This site on bacterial acylphosphatase poses a mixed chemical problem. A binder has to cover aromatic side chains on a helix and at the C-terminus, while also providing partners for the charged groups and exposed loop backbone that lie beside them.

Target sequence: MIEPKSFTHPARLHALVEGHVQGVGFRYFVLNRAQELNLTGWVRNTAEGDVEVVAEGEREVLDVLLEALHQGPRSSYVTRVRENWEPHLGEFRIFDVRSSF

Starting design, an 80-residue helical minibinder: MSRNEIIELIKKIIKGELSEEEVDKALDILMEAASSPDDYDVLKDIAYFLIDNFPENPIIKETGERLLKRLKEARKKKAQ

Predicted complex (target, then binder):
């Protein structure tokens, strides 16, 4: 069942998180935060050693997620977050971790 | 076990829906299912999440620490 969501400021965040960010719990940190914020999208590890996040929702809520990405989980060390803002497409229904499992 | 079943098992671990014994069994299942390098990275992610996010449950923290040791040992065997 598709339930439309009414947004005041719909947006799509595309972020690349750089640093010591893989294998330190980052993907599940992001999932937990995105679920708490009722955001949709996905997170994955890149071959370059970064964490890539795509999320859709209210712009103001995505800003909260973006701040969490700059912080990261306790065992991580974030050196940079490259954010790109894109039009909201309504592409996702859940927030997912993309992995080989 | 199907990919969907593995994903749901991981979600239960992350949400704290499993008892200490159930987390141990779940991690054994995931360790046996792991085959690709990213599968082991997922297990490392889970281990750190367990260490960081259940401060009221030292058994869960110890389980996460033990998982890291198991993963380091598995990596050494592959390198040999």

The complexes described here are models, and every binding outcome is predicted from them rather than measured.

At the start, binder helix 1 lies against target Tyr28 and Phe101, and the loop after helix 2 meets the target's C-terminal tail. Helix 3 runs along the target from Gly23 to Asn32. Each variant is compared with its parent, the best design so far, and its substitutions are carried forward only if it scores above that parent.

## Variant 1: I46L

With I46L, predicted binding is weaker. Ile46 in binder helix 3 rests against target Tyr28, and the leucine version cannot be placed reliably on the target. Moving the side-chain branch may spoil the fit to the ring, at least with these neighbouring residues.

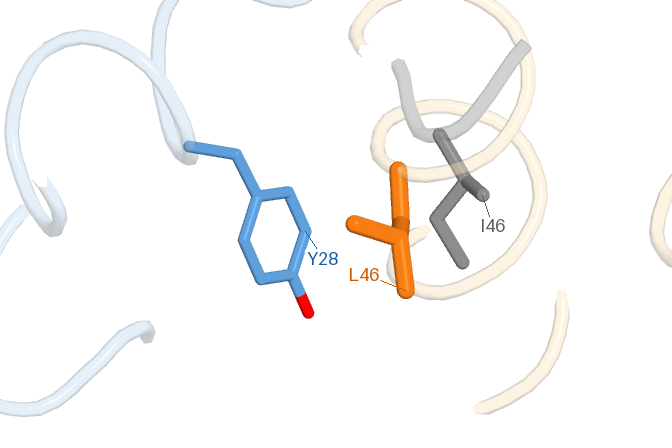
I46L beside target Tyr28, with the old side chain in gray, the new one in orange and the target in blue. In every panel, a dashed line is a polar contact in that particular model; the text follows the consensus of the predictions, so the two can differ.

## Variant 2: I14N

I14N scores far below the parent. Ile14 in helix 1 also contacts target Tyr28, and with asparagine no dependable complex emerges. A polar amide is probably a poor substitute for hydrocarbon against an aromatic ring.

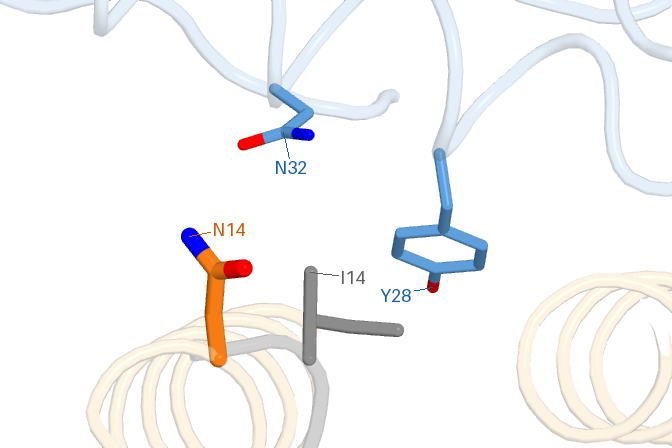
I14N laid onto the parent's pose, near target Tyr28 and Asn32.

## Variant 3: L30E

L30E makes predicted binding much weaker. Leu30 in helix 2 only grazes target Phe101, yet the variant has no well-defined binding mode. So slight a contact hardly explains the loss; the new charge may disturb the binder's own packing.

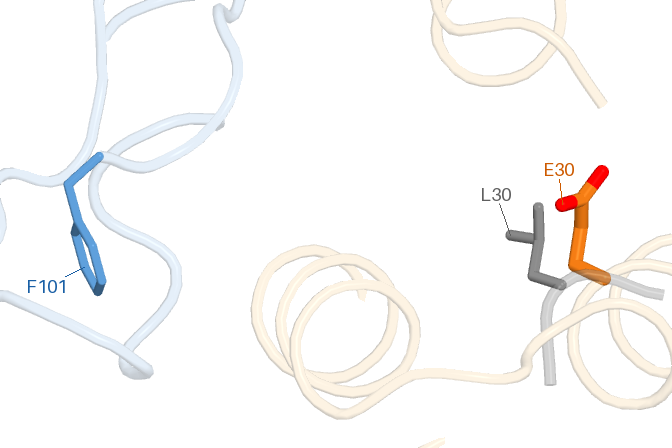
L30E next to target Phe101.

## Variant 4: D45P

D45P falls far below the parent. Asp45 in helix 3 hydrogen-bonds to the backbone of target Val24 and Gly25, forms a salt bridge with Arg27 and lies against Gly25 and Tyr28. Proline cannot supply those polar interactions and tends to break helices, either of which could explain why the model finds no reliable arrangement.

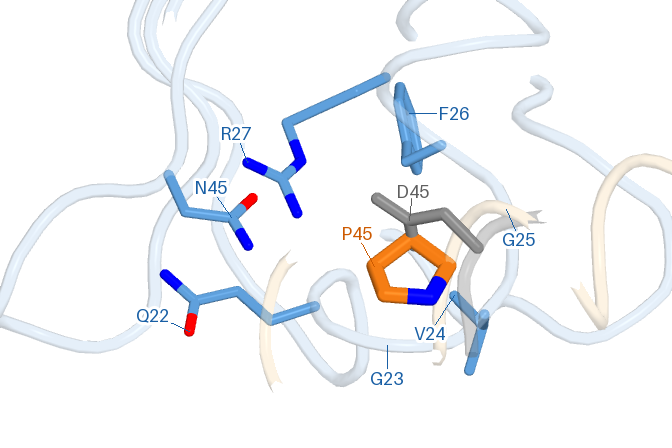
D45P overlaid on the parent's pose, with target Gln22 through Arg27 and Asn45.

## Variant 5: K11N

With K11N, predicted binding is much stronger. Lys11 in helix 1 has no lasting contact with the target, whereas Asn11 hydrogen-bonds to target Gln35. Elsewhere, binder Phe49 gains packing against target Phe29, and binder Asp38 loses its packing against Ser99. A short, neutral amide seems to suit Gln35 better than a long, mobile lysine. This variant becomes the parent.

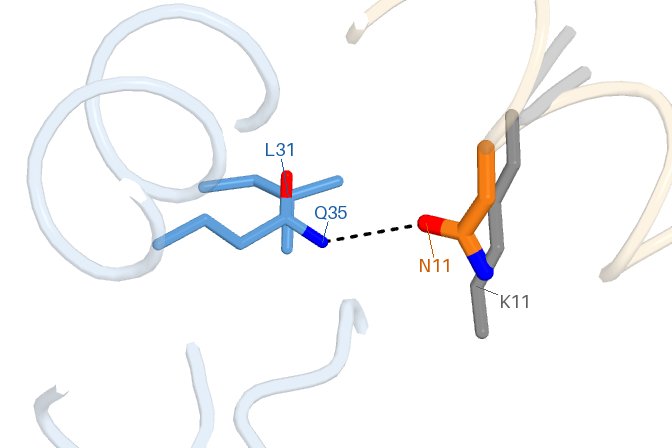
K11N with target Leu31 and Gln35.

## Variant 6: I14M

I14M scores far below the new parent. Binder Ile14 now touches target Asn32 as well as Tyr28, and methionine leaves the binding mode uncertain. Since both asparagine and methionine do badly here, the position probably needs isoleucine's compact, branched shape as well as its hydrophobicity.

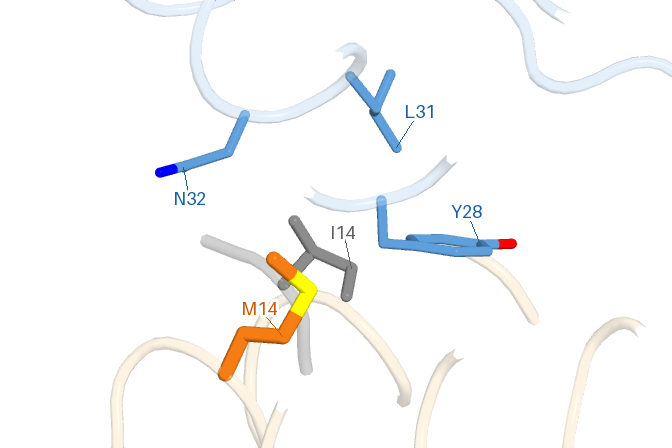
I14M near target Tyr28, Leu31 and Asn32.

## Variant 7: V42I

V42I sharply weakens predicted binding. Val42 in helix 3 sits against both target Tyr28 and Phe101, and the isoleucine variant gives no convincing complex. The space beside these rings may be too tight for even one more carbon.

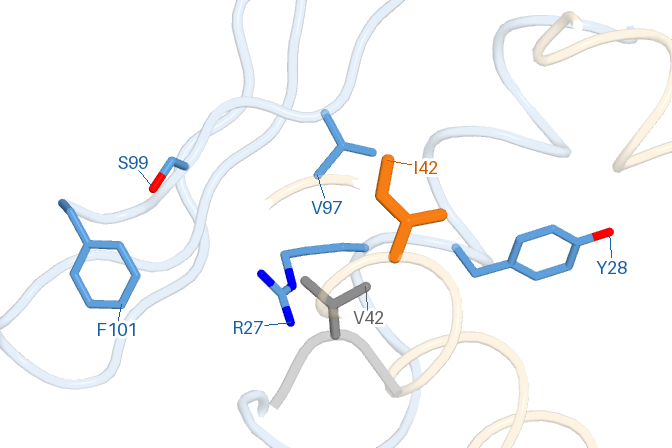
V42I among target Arg27, Tyr28, Val97, Ser99 and Phe101.

## Variant 8: I7R

I7R scores above the parent. Ile7 in helix 1 only brushes target Phe101. Arg7 packs against it, forms a salt bridge with target Asp96 and hydrogen-bonds to the backbone of Val97 and Phe101. Binder Arg3 also gains a bond to the backbone of target Ser100. Arginine's reach and charge appear well matched to the tail's oxygen atoms, and I7R joins K11N in the parent.

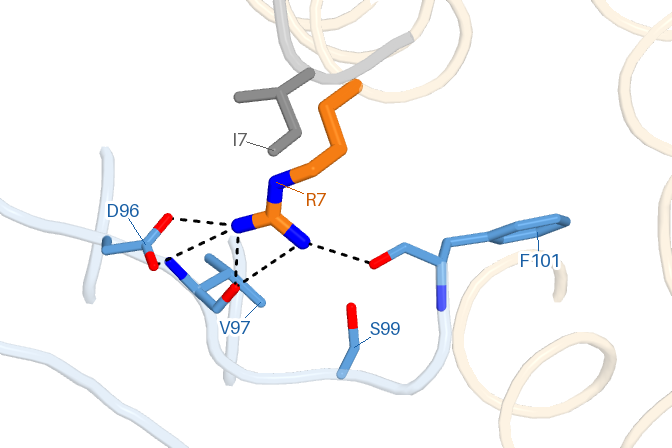
I7R with target Asp96, Val97, Ser99 and Phe101.

## Variant 9: D39S/K44H/Y48F/F49N

For D39S/K44H/Y48F/F49N, predicted binding is much weaker. In the parent, loop residue Asp39 hydrogen-bonds to target Ser100 and Phe101. On helix 3, Lys44 meets target Gly23, Tyr48 covers Gly23, Val24 and Ser75, and Phe49 lies against Tyr28 and Asn32. The variant's placement is unresolved. Losing the Phe49 ring is a plausible cause, but no substitution is isolated.

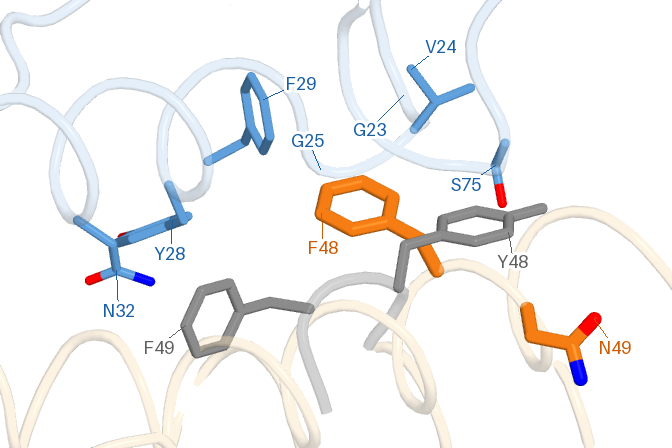
Y48F and F49N, with target residues including Val24, Tyr28, Phe29 and Ser75.

## Variant 10: D39E/D41E/K44G/Y48W

D39E/D41E/K44G/Y48W lands far below the parent, with no trustworthy pose. It lengthens binder Asp39, which holds the target's tail, and Asp41, which scarcely reaches target Arg27. Beside target Gly23, it removes the lysine side chain and enlarges the aromatic one. Crowding, displaced carboxylates or a helix loosened by glycine could each contribute.

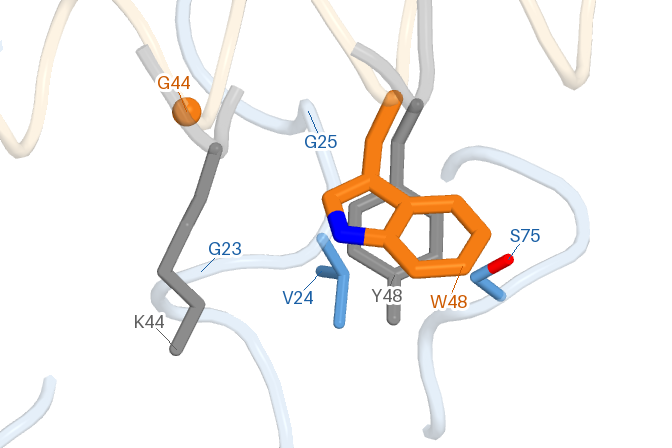
Y48W and K44G beside target Gly23, Val24, Gly25 and Ser75.

## Variant 11: R3M

R3M leaves predicted binding much weaker. Arg3 in helix 1 hydrogen-bonds to the backbone of target Ser99, Ser100 and Phe101, whereas Met3 offers only packing, against Leu31, Val97 and Phe101. Binder Arg7 also gives up its salt bridge and backbone bonds to the tail, and contacts target Asn32 and Gln35 instead. Nonpolar contact apparently cannot replace this polar network.

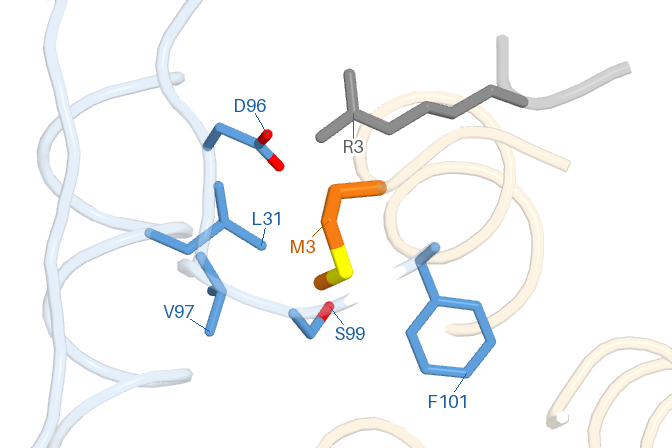
R3M with the parent laid onto the new pose, showing target Leu31, Asp96, Val97, Ser99 and Phe101.

## Variant 12: K15E

K15E scores far below the parent. Lys15 in helix 1 makes only marginal contact with target Gln35, yet the glutamate version cannot be positioned with confidence. The contacts do not explain this, though reversing a charge can have effects at a distance.

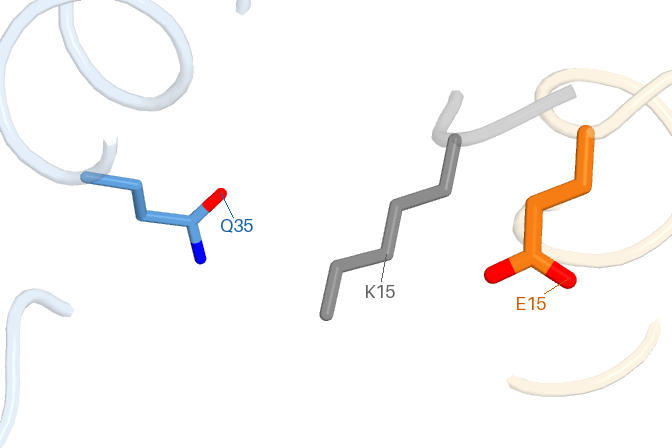
K15E near target Gln35.

## Variant 13: I14F/D38Q/L43F/D45S

Predicted binding drops steeply with I14F/D38Q/L43F/D45S, and no clear binding mode remains. Binder Ile14 and Leu43, which contact target Tyr28 and Phe101 respectively, both become bulkier. Binder Asp38 and Asp45 both lose the charge that pairs them with target Arg27. Either overpacking or the missing salt bridges could be responsible.

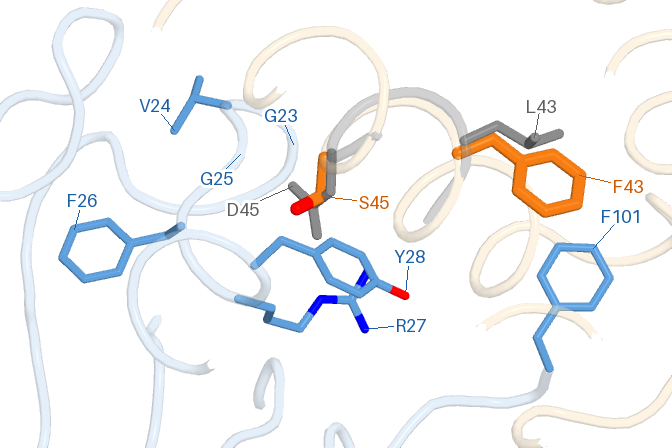
D45S and L43F laid onto the parent's pose, with target Gly23 through Tyr28 and Phe101.

## Variant 14: P37A/I46L/Y48V/N53M

With P37A/I46L/Y48V/N53M, predicted binding is stronger. Binder Pro37 and Asn53 have no consistent target contacts, but Ala37 at the end of helix 2 meets target Phe101, and Met53 in helix 3 reaches Phe29 and Pro73. Binder Leu46 stays against target Tyr28, while Val48 covers Val24 and Gly25 in place of tyrosine's Gly23, Val24 and Ser75.

Binder Ala33 and Ala34 also close onto target Phe101, and Arg7 gains contact with target Ile94 while losing its bonds to the tail's backbone. Broader nonpolar coverage may explain the gain, though no single substitution can be credited. I46L, unfavorable alone in the starting design, is at least tolerated in this setting. All four substitutions carry forward.

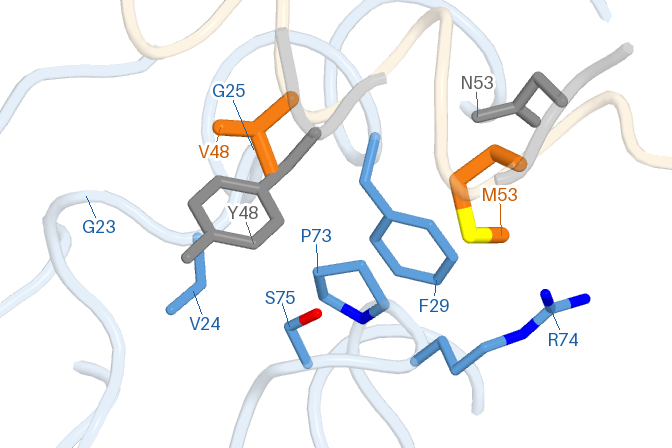
Y48V and N53M, with target residues including Val24, Gly25, Phe29 and Pro73.

## Variant 15: L30F/D41V/D45E/F49L

L30F/D41V/D45E/F49L scores far below the new parent and yields no reliable complex. In that parent, binder Asp41 and Asp45 both form salt bridges with target Arg27, Phe49 spans target Gly25, Tyr28, Phe29 and Asn32, and Leu30 just skims Phe101. Valine removes a charge, glutamate may overshoot the backbone that Asp45 binds, and leucine offers less surface than phenylalanine. These effects cannot be separated from the added bulk at position 30.

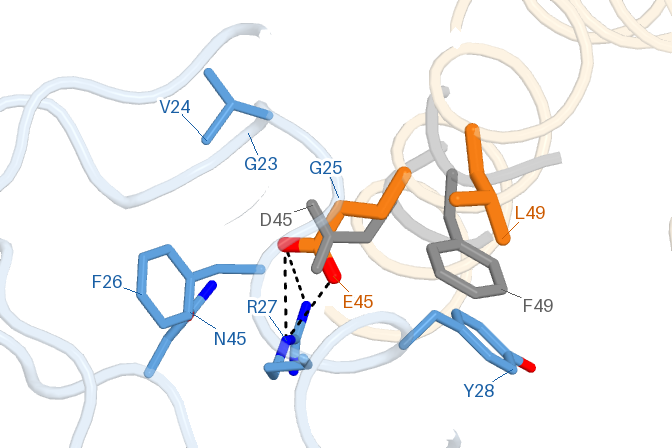
D45E and F49L near target Gly23 through Tyr28 and Asn45.

## Variant 16: D41R

D41R makes predicted binding much weaker. Asp41 in helix 3 holds target Arg27 through a salt bridge and a backbone hydrogen bond, while Arg41 hardly contacts it. The binder shifts, losing the packing of Ala34 on target Phe101, Asp39 on Ser100 and Val42 on Arg27. Replacing an attractive charge pair with a repulsive one is the likely cause.

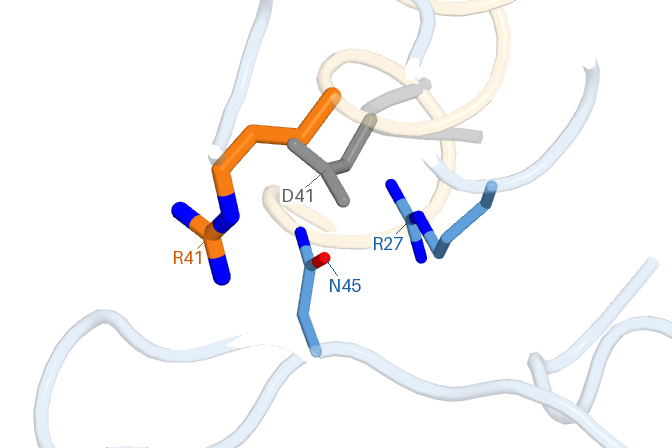
D41R with target Arg27 and Asn45.

## Variant 17: N11L/D45L/L46I/F49Y

N11L/D45L/L46I/F49Y comes out far below the parent, and its position on the target is uncertain. Leucines cannot reproduce the bond from binder Asn11 to target Gln35, or those from binder Asp45 to Val24, Gly25 and Arg27. The other substitutions reshape the packing against target Tyr28. The polar losses are a reasonable explanation, but are not tested separately here.

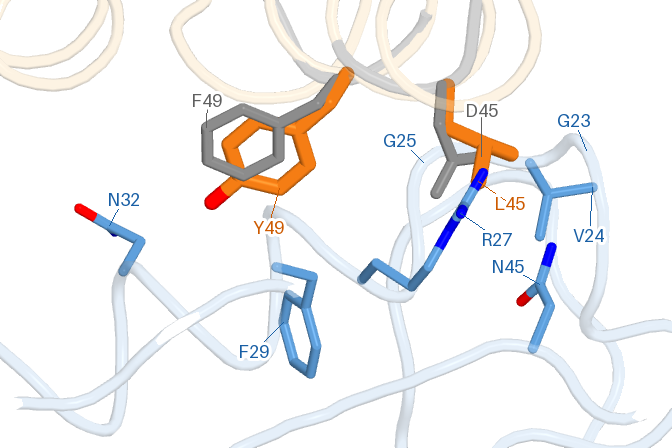
D45L and F49Y laid onto the parent's pose, near target Val24, Gly25, Arg27, Phe29 and Asn32.

## Variant 18: N11L/D41Y/D45F/V48W

With N11L/D41Y/D45F/V48W, predicted binding is much weaker, and the model settles on no clear pose. The binder loses the amide that meets target Gln35 and the helix 3 acids that meet Arg27. Large rings replace those acids and Val48, which lies against target Val24 and Gly25. Both crowding and unsatisfied polar groups may contribute.

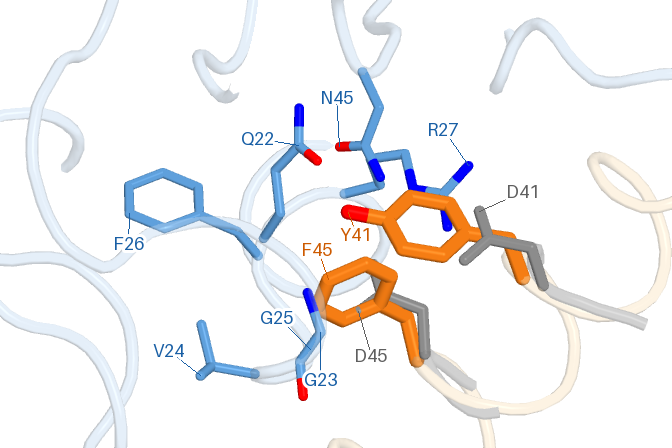
D45F and D41Y overlaid on the parent's pose, with target Gln22 through Arg27 and Asn45.

## What the predictions favor

The best design overall is variant 14, which carries I7R/K11N/P37A/I46L/Y48V/N53M. It scores far above the starting design, and its interface is modeled with confidence.

Final sequence: MSRNEIRELINKIIKGELSEEEVDKALDILMEAASSADDYDVLKDLAVFLIDMFPENPIIKETGERLLKRLKEARKKKAQ

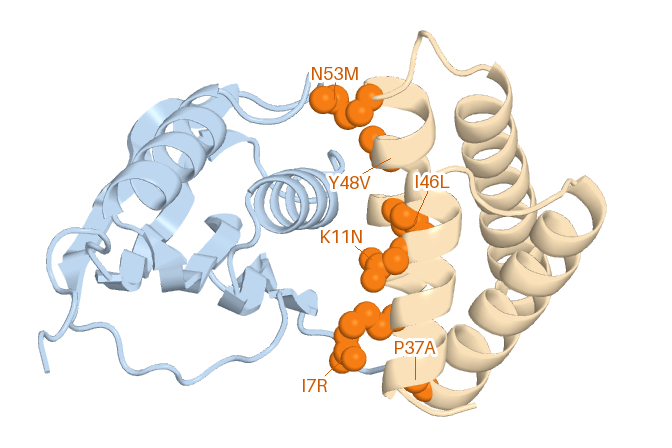
The final complex, with the target in pale blue, the binder in pale orange and side chains that differ from the start as orange spheres.

The predictions favor closely fitted nonpolar side chains around target Tyr28 and Phe101. Binder Ile10, Leu46 and Phe49 cover the tyrosine, while Ile6, Leu43 and the alanines at 33, 34 and 37 surround the phenylalanine. Val42 touches both. Val48 and Met53, which arrived with other substitutions, carry this surface across target Val24, Phe29 and Pro73.

Around that core, the models favor specific polar partners: binder Asp41 and Asp45 for target Arg27 and the adjoining backbone, Arg3 and Arg7 for target Asp96 and the tail, and Asn11 for target Gln35.

The predictions argue against removing or reversing these charges, enlarging binder Val42 or putting proline at position 45. They also favor keeping binder Ile14, Lys15 and Leu30, where single substitutions are costly even though these residues are not among the main contacts of the final interface.